# Edits to a minibinder against isopentenyl-diphosphate Delta-isomerase

The target is isopentenyl-diphosphate Delta-isomerase from unclassified Gammaproteobacteria.

Target sequence: MSKHPVSSPEEELILVDSSDKSIGYLSKLEAHQGTGTLHRAFSVFLFNKKGQLLLQQRSREKLLWPLFWSNSCCSPPRSGESPEKAVHRRLREELGVSSRVSFLFKFEYKAAFKDIGTEHELCWVWAGKIEEKNLSFNPSEIEAIRFVFPEELDSELARNGDQYTPWIKIEWQRIKEEYMSSIKDILV

Starting binder: QRRPITEEDVQRAVKEAVRKGKIKEVKKKENGYYVVYAPDGDLLATLRRRLVYEYLLELINSQ

Modelled complex:
Amino acid sequence: MSKHPVSSPEEELILVDSSDKSIGYLSKLEAHQGTGTLHRAFSVFLFNKKGQLLLQQRSREKLLWPLFWSNSCCSPPRSGESPEKAVHRRLREELGVSSRVSFLFKFEYKAAFKDIGTEHELCWVWAGKIEEKNLSFNPSEIEAIRFVFPEELDSELARNGDQYTPWIKIEWQRIKEEYMSSIKDILV
Amino acid sequence: QRRPITEEDVQRAVKEAVRKGKIKEVKKKENGYYVVYAPDGDLLATLRRRLVYEYLLELINSQ
């Protein structure tokens, strides 16, 4: 059974200032045009019981960074969505899973993809545990998946970093430096 | 420039990866995906033909 698309260019995103205060709404299409408009987003890092991180390769259908490798799931929350509700909705829609998640940190970044569009996000980073038996990824969003140990990801980023999204590099570095004990606690 | 990867290429790489203890098996799905399982039976990857072939070669050549 094919999966339905989970995003539309007309869905409204939550605009924020750099202090993460909501200041308005804008369509997804408009928020990514030009130099990008700062909006709230999330990134999720899911680990299996062995401590391997689920990586996804973004679908060829994605407008920005198609076929790039990235963390388990990312998306902007829609207007009116609480942060955790948005994470659970997207995990179900994109990966078919219902994982509990723990908030780690926020960060702001801006990255342009060629002359096509720009991500400017205040991103909430979450981590959780995945039960692989339930994983059923949506091929309109995801081209491929891999489970990798942290050391394998380090090697990948060192050797093949140009195949990875700009935000996973920032997020992973900070997770390694500051949050590995939190990951260990999640997996107990 | 890149030649097409055949099913025979994939199955040859699967056999070698199994022989070297890097994987348990690879299951081909009707939608063109290959699902790679670790020696303990856990999921390692789900990849299309070219990527699974390259992944298997990487495993074969690793320590």
């Amino acid at each position: 059974m094919s999966k339905h698309p989970v995003s539309s260019p007309e869905e409204e995103l939550i605009l924020v200032d750099s202090s993460d205060k909501s200041i308005g709404y804008l369509s997804k299409l408009e928020a990514h045009q030009g130099t990008g408009t700062l909006h709230r987003a999330f990134s999720v890092f899911l680990f299996n019981k062995k401590g391997q991180l689920l990586l996804q390769q973004r679908s060829r259908e994605k407008l920005l960074w198609p076929l790039f490798w990235s963390n388990s799931c990312c998306s902007p929350p829609r207007s009116g969505e609480s942060p955790e509700k948005a994470v659970h909705r997207r995990l179900r829609e994109e990966l078919g899973v219902s994982s509990r998640v723990s908030f780690l940190f926020k960060f702001e970044y801006k990255a342009a993809f060629k002359d096509i569009g720009t991500e400017h996000e205040l991103c909430w980073v979450w981590a959780g545990k995945i039960e692989e038996k339930n994983l059923s990824f949506n091929p309109s969003e995801i081209e491929a998946i891999r489970f990798v140990f942290p050391e394998e990801l380090d090697s990948e980023l060192a050797r093949n970093g140009d195949q990875y999204t700009p935000w996973i590099k920032i997020e992973w570095q900070r997770i390694k430096e500051e949050y590995m004990s939190s990951i260990k606690d999640i997996l107990v | 420039q890149r030649r097409p990867i055949t099913e025979e290429d994939v199955q040859r790489a699967v056999k070698e990866a199994v022989r070297k203890g890097k994987i348990k098996e690879v299951k081909k799905k009707e939608n063109g995906y290959y699902v790679v399982y670790a020696p303990d039976g856990d999921l390692l990857a789900t990849l299309r033909r070219r990527l699974v072939y390259e992944y298997l070669l990487e495993l074969i050549n690793s320590q």

All structures and binding outcomes described here are computed predictions, not measurements.

## The binder's third strand and second helix

The Y55F+E58A mutant is predicted to bind worse than its parent, the starting design. In the parent, binder Y55 rests against target R146, and binder E58 lies near the like-charged target E156. Removing the hydroxyl and the acid from the second helix leaves no reliably modelled complex, which the old contacts do not readily explain.

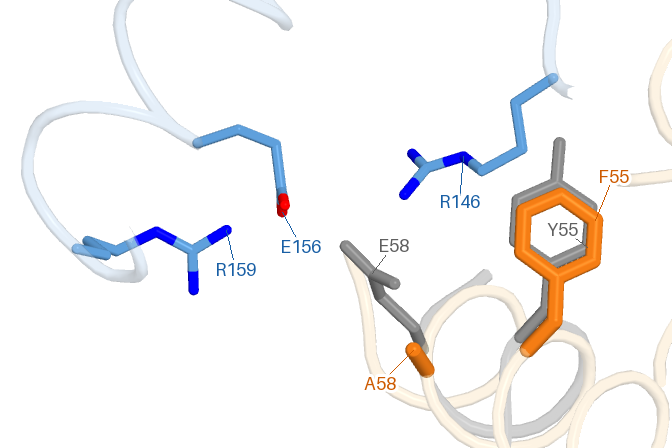
Y55F+E58A near target R146, E156 and R159, with old side chains gray, new ones orange and target residues blue. The close-ups each come from a single predicted structure, whose polar contacts are dashed; only those that persist from model to model count as bonds in the text.

With A38G+T46V+L47I, the binder is expected to grip the target far worse. Parent T46, in the third strand, pairs with the backbone of target I145 and touches target F137. Binder L47 meets target W69, and binder A38 grazes target K50. The mutant cannot be placed with confidence; a looser glycine loop or altered branching at position 47 could be responsible.

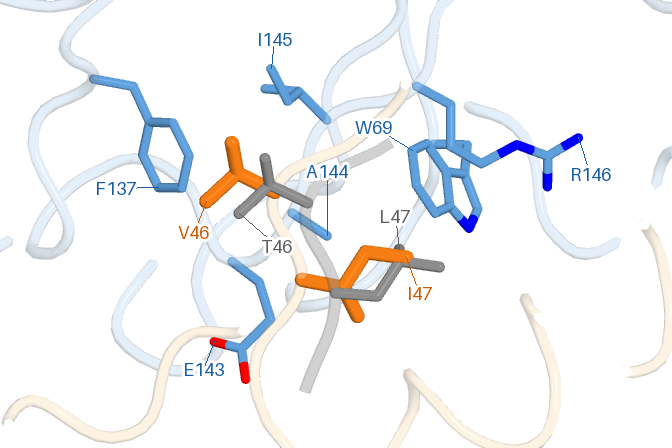
T46V+L47I beside target W69, F137 and I145.

L47V+L51F produces weaker predicted binding. The shorter binder V47 contacts target A144 instead of W69, while binder F51 only brushes target Q57 and E143. Leucine's reach to the broad tryptophan ring probably matters, although the edits are not separated.

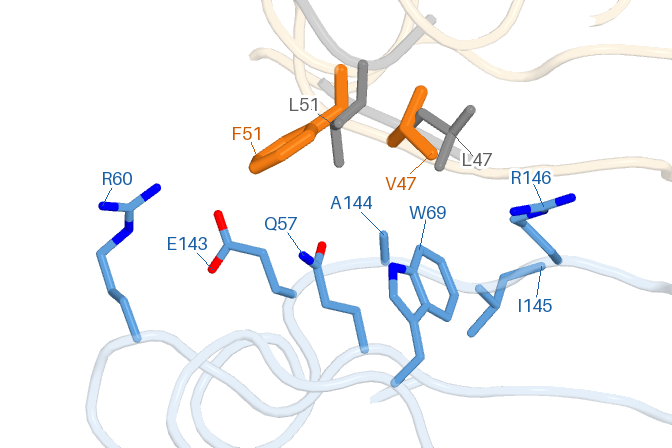
L47V+L51F with target Q57, W69, E143 and A144.

## The binder's second strand and the following loop

The outcome of K15E+Y33R+D42S is a large gain in predicted binding, and this mutant becomes the parent. Binder R33 keeps the tyrosine's contact with target F137 and its hydrogen bond to the target E143 backbone, and adds a salt bridge to that glutamate. In the loop, binder S42 trades salt bridges with target K49 and K50 for a hydrogen bond to K50, removing a negative charge near target E132. Either improvement in charge matching may contribute. Binder position 15, in the first helix, makes no lasting contact before or after.

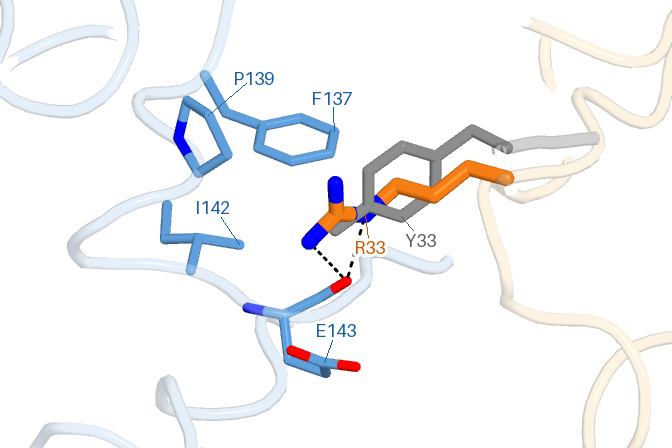
Y33R beside target F137, P139, I142 and E143.

S42L+L44Y+L51V yields a binder predicted to hold the target far less firmly than the new parent. Leucine cannot form the side-chain hydrogen bond from binder S42 to target K50. Parent L44 pairs through its backbone with target F147, and parent L51 only skims target Q57 and W69. The lost polar contact is one plausible cause, but the mutant's placement is too uncertain to tell.

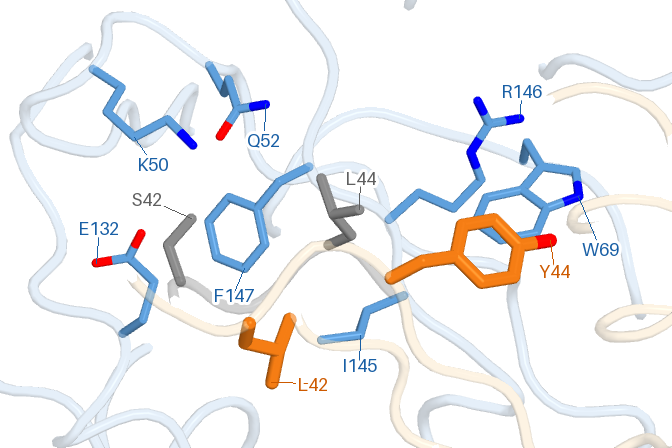
S42L+L44Y, superimposed on the parent's pose, near target K50, Q52 and F147.

D40N+L43N+L51F appears to impair modelled binding severely, leaving no dependable complex. The edits remove the charge that binder D40 offers target K50 and make binder L43 polar where it lies against target E132 and F147. An amide is a poor substitute for leucine beside an aromatic ring, so these loop changes seem likelier causes than the edit at the peripheral binder L51.

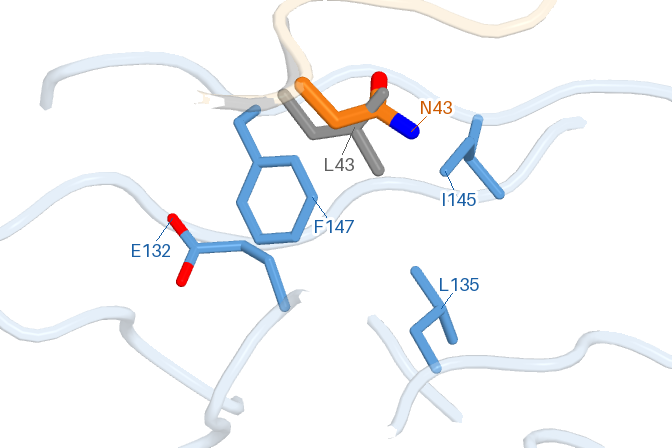
L43N, superimposed on the parent's pose, among target E132, L135, I145 and F147.

## The paired strands

The predicted verdict on P4R+T46I is beneficial, and both edits pass into the parent. Binder I46 keeps threonine's backbone pairing with target I145 and its contacts with target F137 and I145. Isoleucine retains the branching that suits a strand while offering more nonpolar surface, which plausibly fits these hydrophobic partners better. Binder position 4 has no steady contact in either form, though its contribution cannot be excluded.

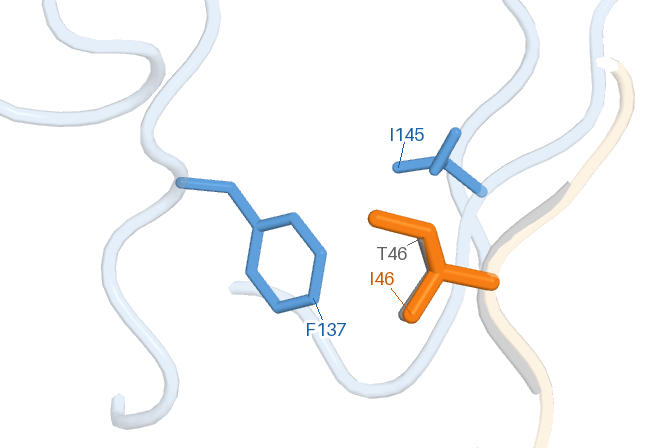
T46I against target F137 and I145.

With L44S+R49K, the modelled grip stays about the same, and the parent is retained. Binder S44 preserves the hydrogen bond to target F147, which runs between backbones and so need not depend on leucine. Neither arginine nor lysine at binder position 49 engages the target consistently.

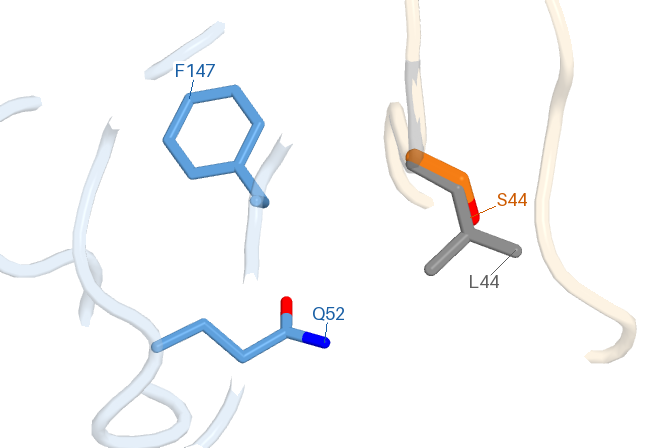
L44S beside target Q52 and F147.

L43N+L44Y+L47W produces much weaker predicted binding, with no trustworthy pose. Binder L43 again gives up its nonpolar side chain beside target F147, and bulky rings enter the third strand at positions 44 and 47. Tryptophan may crowd target W69 where leucine fitted, but the other edits have each already appeared in a much poorer mutant.

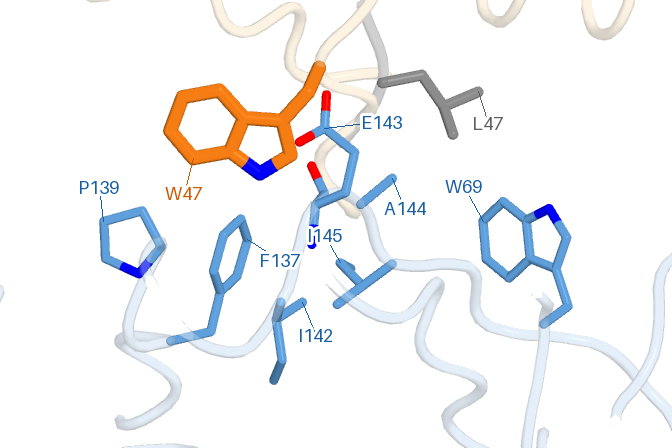
L47W, overlaid on the parent's pose, near target W69, A144 and I145.

## Side chains along and around the strand pair

The outcome of R33H+I46M+E58Q is a loss of predicted binding. Binder H33 still touches target F137 and bonds to the target E143 backbone, but the salt bridge disappears. Binder Q58 likewise loses the bridge that E58 makes to target R159 in this parent. Binder M46 keeps isoleucine's contacts, though its flexible chain may fit less snugly. Either the lost charges or the changed shapes could account for the decline.

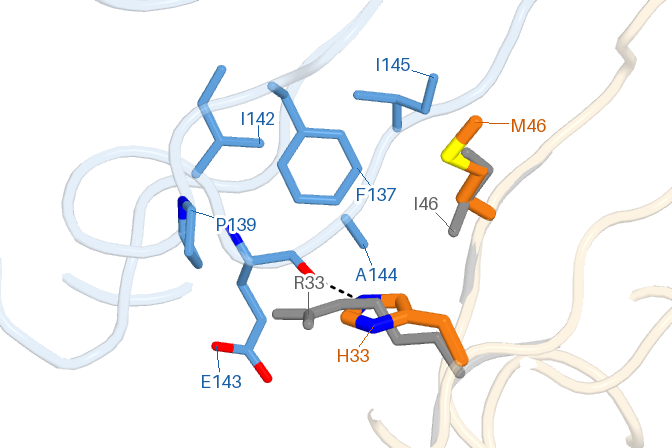
R33H+I46M with target F137, E143 and I145.

D40I+S42N+L47F yields a binder expected to grip far less firmly than the parent. Binder D40 and S42, the polar partners of target K50, are replaced together, and a rigid ring takes the place of binder L47 beside target W69. No convincing complex emerges, so the damage may lie at either site.

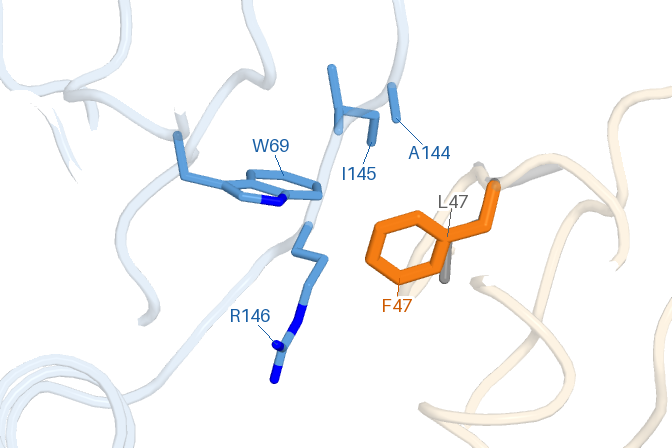
L47F, overlaid on the parent's pose, beside target W69, A144 and R146.

R33D+L43K+L51V appears to weaken computed binding greatly, and the binder's position becomes uncertain. Aspartate at binder position 33 would face the like charge of target E143, which arginine attracted. Lysine at binder position 43 might pair with target E132, but probably suits target F147 less well than leucine does. Binder L51 has only glancing contacts to lose.

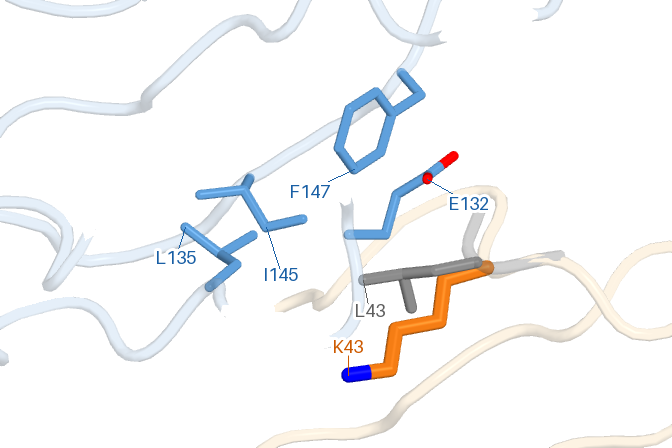
L43K, overlaid on the parent's pose, among target E132, L135, I145 and F147.

The S42D+I46A+Y55Q mutant is predicted to be strongly detrimental to binding. Binder D42 regains its salt bridges with target K49 and K50, along with its proximity to the negative target E132. Binder A46 still meets target F137 and I145, but with far less side chain to bury. Binder Q55 hydrogen-bonds to target R146 where tyrosine leaned on it. Elsewhere, binder L47 gains contact with target R146, and binder R33 loses its bridge to target E143. The new polar contacts seem unable to offset these costs.

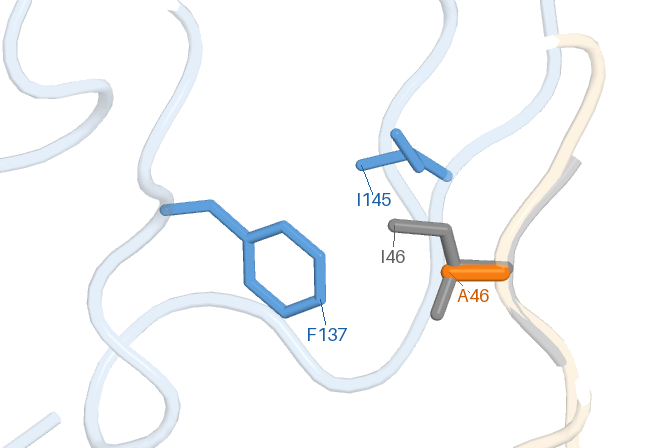
I46A against target F137 and I145.

With A38V+L43I+A45V, the predicted grip is far worse, and no pose is reliable. In the parent, binder A45 sits against target R146, binder L43 against target E132 and F147, and binder A38 at the edge of target K50. Every replacement is hydrophobic but branches next to the backbone, suggesting that shape matters here as well as polarity.

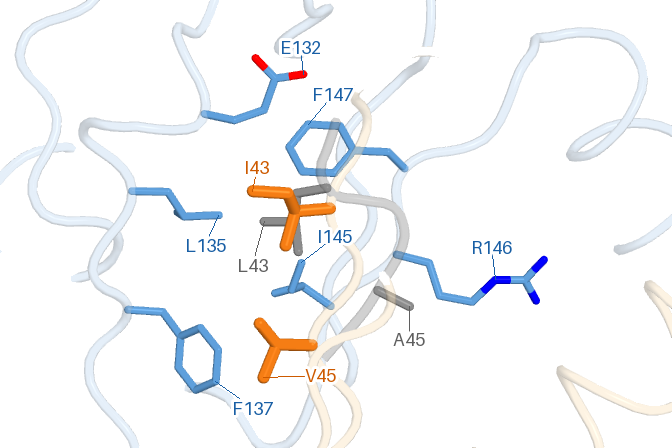
L43I+A45V, superimposed on the parent's pose, near target E132, R146 and F147.

R33S+L44Q+E58Q leaves predicted binding essentially unaltered, so the parent stands. Binder S33 and Q58 lose steady contact with the target, including the salt bridges to target E143 and R159. Binder Q44 keeps its backbone pairing with target F147 and adds a hydrogen bond to target Q52. That bond may compensate, or the bridges may matter less than they appear to, which would point to H33 or M46 as the liability in R33H+I46M+E58Q.

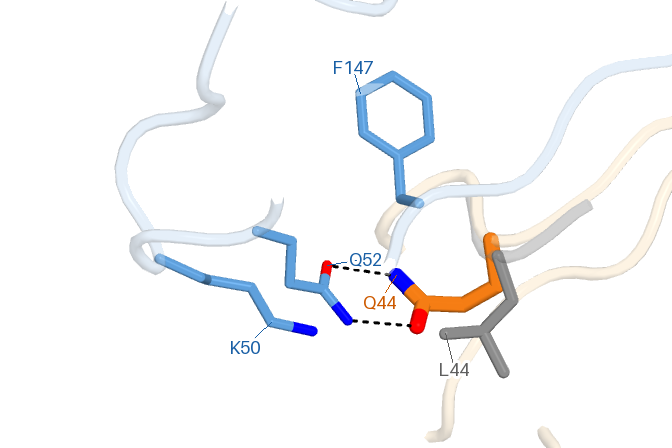
L44Q beside target K50, Q52 and F147.

## The whole interface

The best design carries P4R+K15E+Y33R+D42S+T46I. It is predicted to bind far better than the start, with a confidently modelled interface.

Final binder: QRRRITEEDVQRAVEEAVRKGKIKEVKKKENGRYVVYAPDGSLLAILRRRLVYEYLLELINSQ

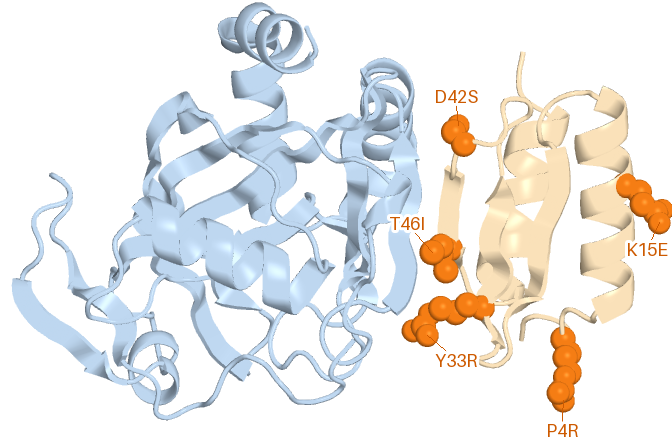
The final complex, with the target pale blue, the binder pale orange and side chains that differ from the start as orange spheres.

The predictions favor a binder strand whose positions 44 and 46 pair with the backbone of target F147 and I145. Hydrophobic side chains accompany that pairing: binder L43 at target F147, binder I46 at target F137 and I145, and binder L47 at target W69. A small binder A45 and an aromatic binder Y55 meet target R146. Binder position 44 can accept serine or glutamine.

Around this core, the favored design presents an acidic D40 and a neutral, polar S42 to target K50. Binder R33 and R48 pair with target E143, and binder E58 with target R159, although R33 and E58 are replaceable in at least one combination.

Because every mutant combines edits, the preferences at individual binder positions remain inferences. The predictions argue against acids at 33 or 42, replacing leucine at 43 or 47, tyrosine at 44, added bulk at 45, and shrinking 46 to alanine.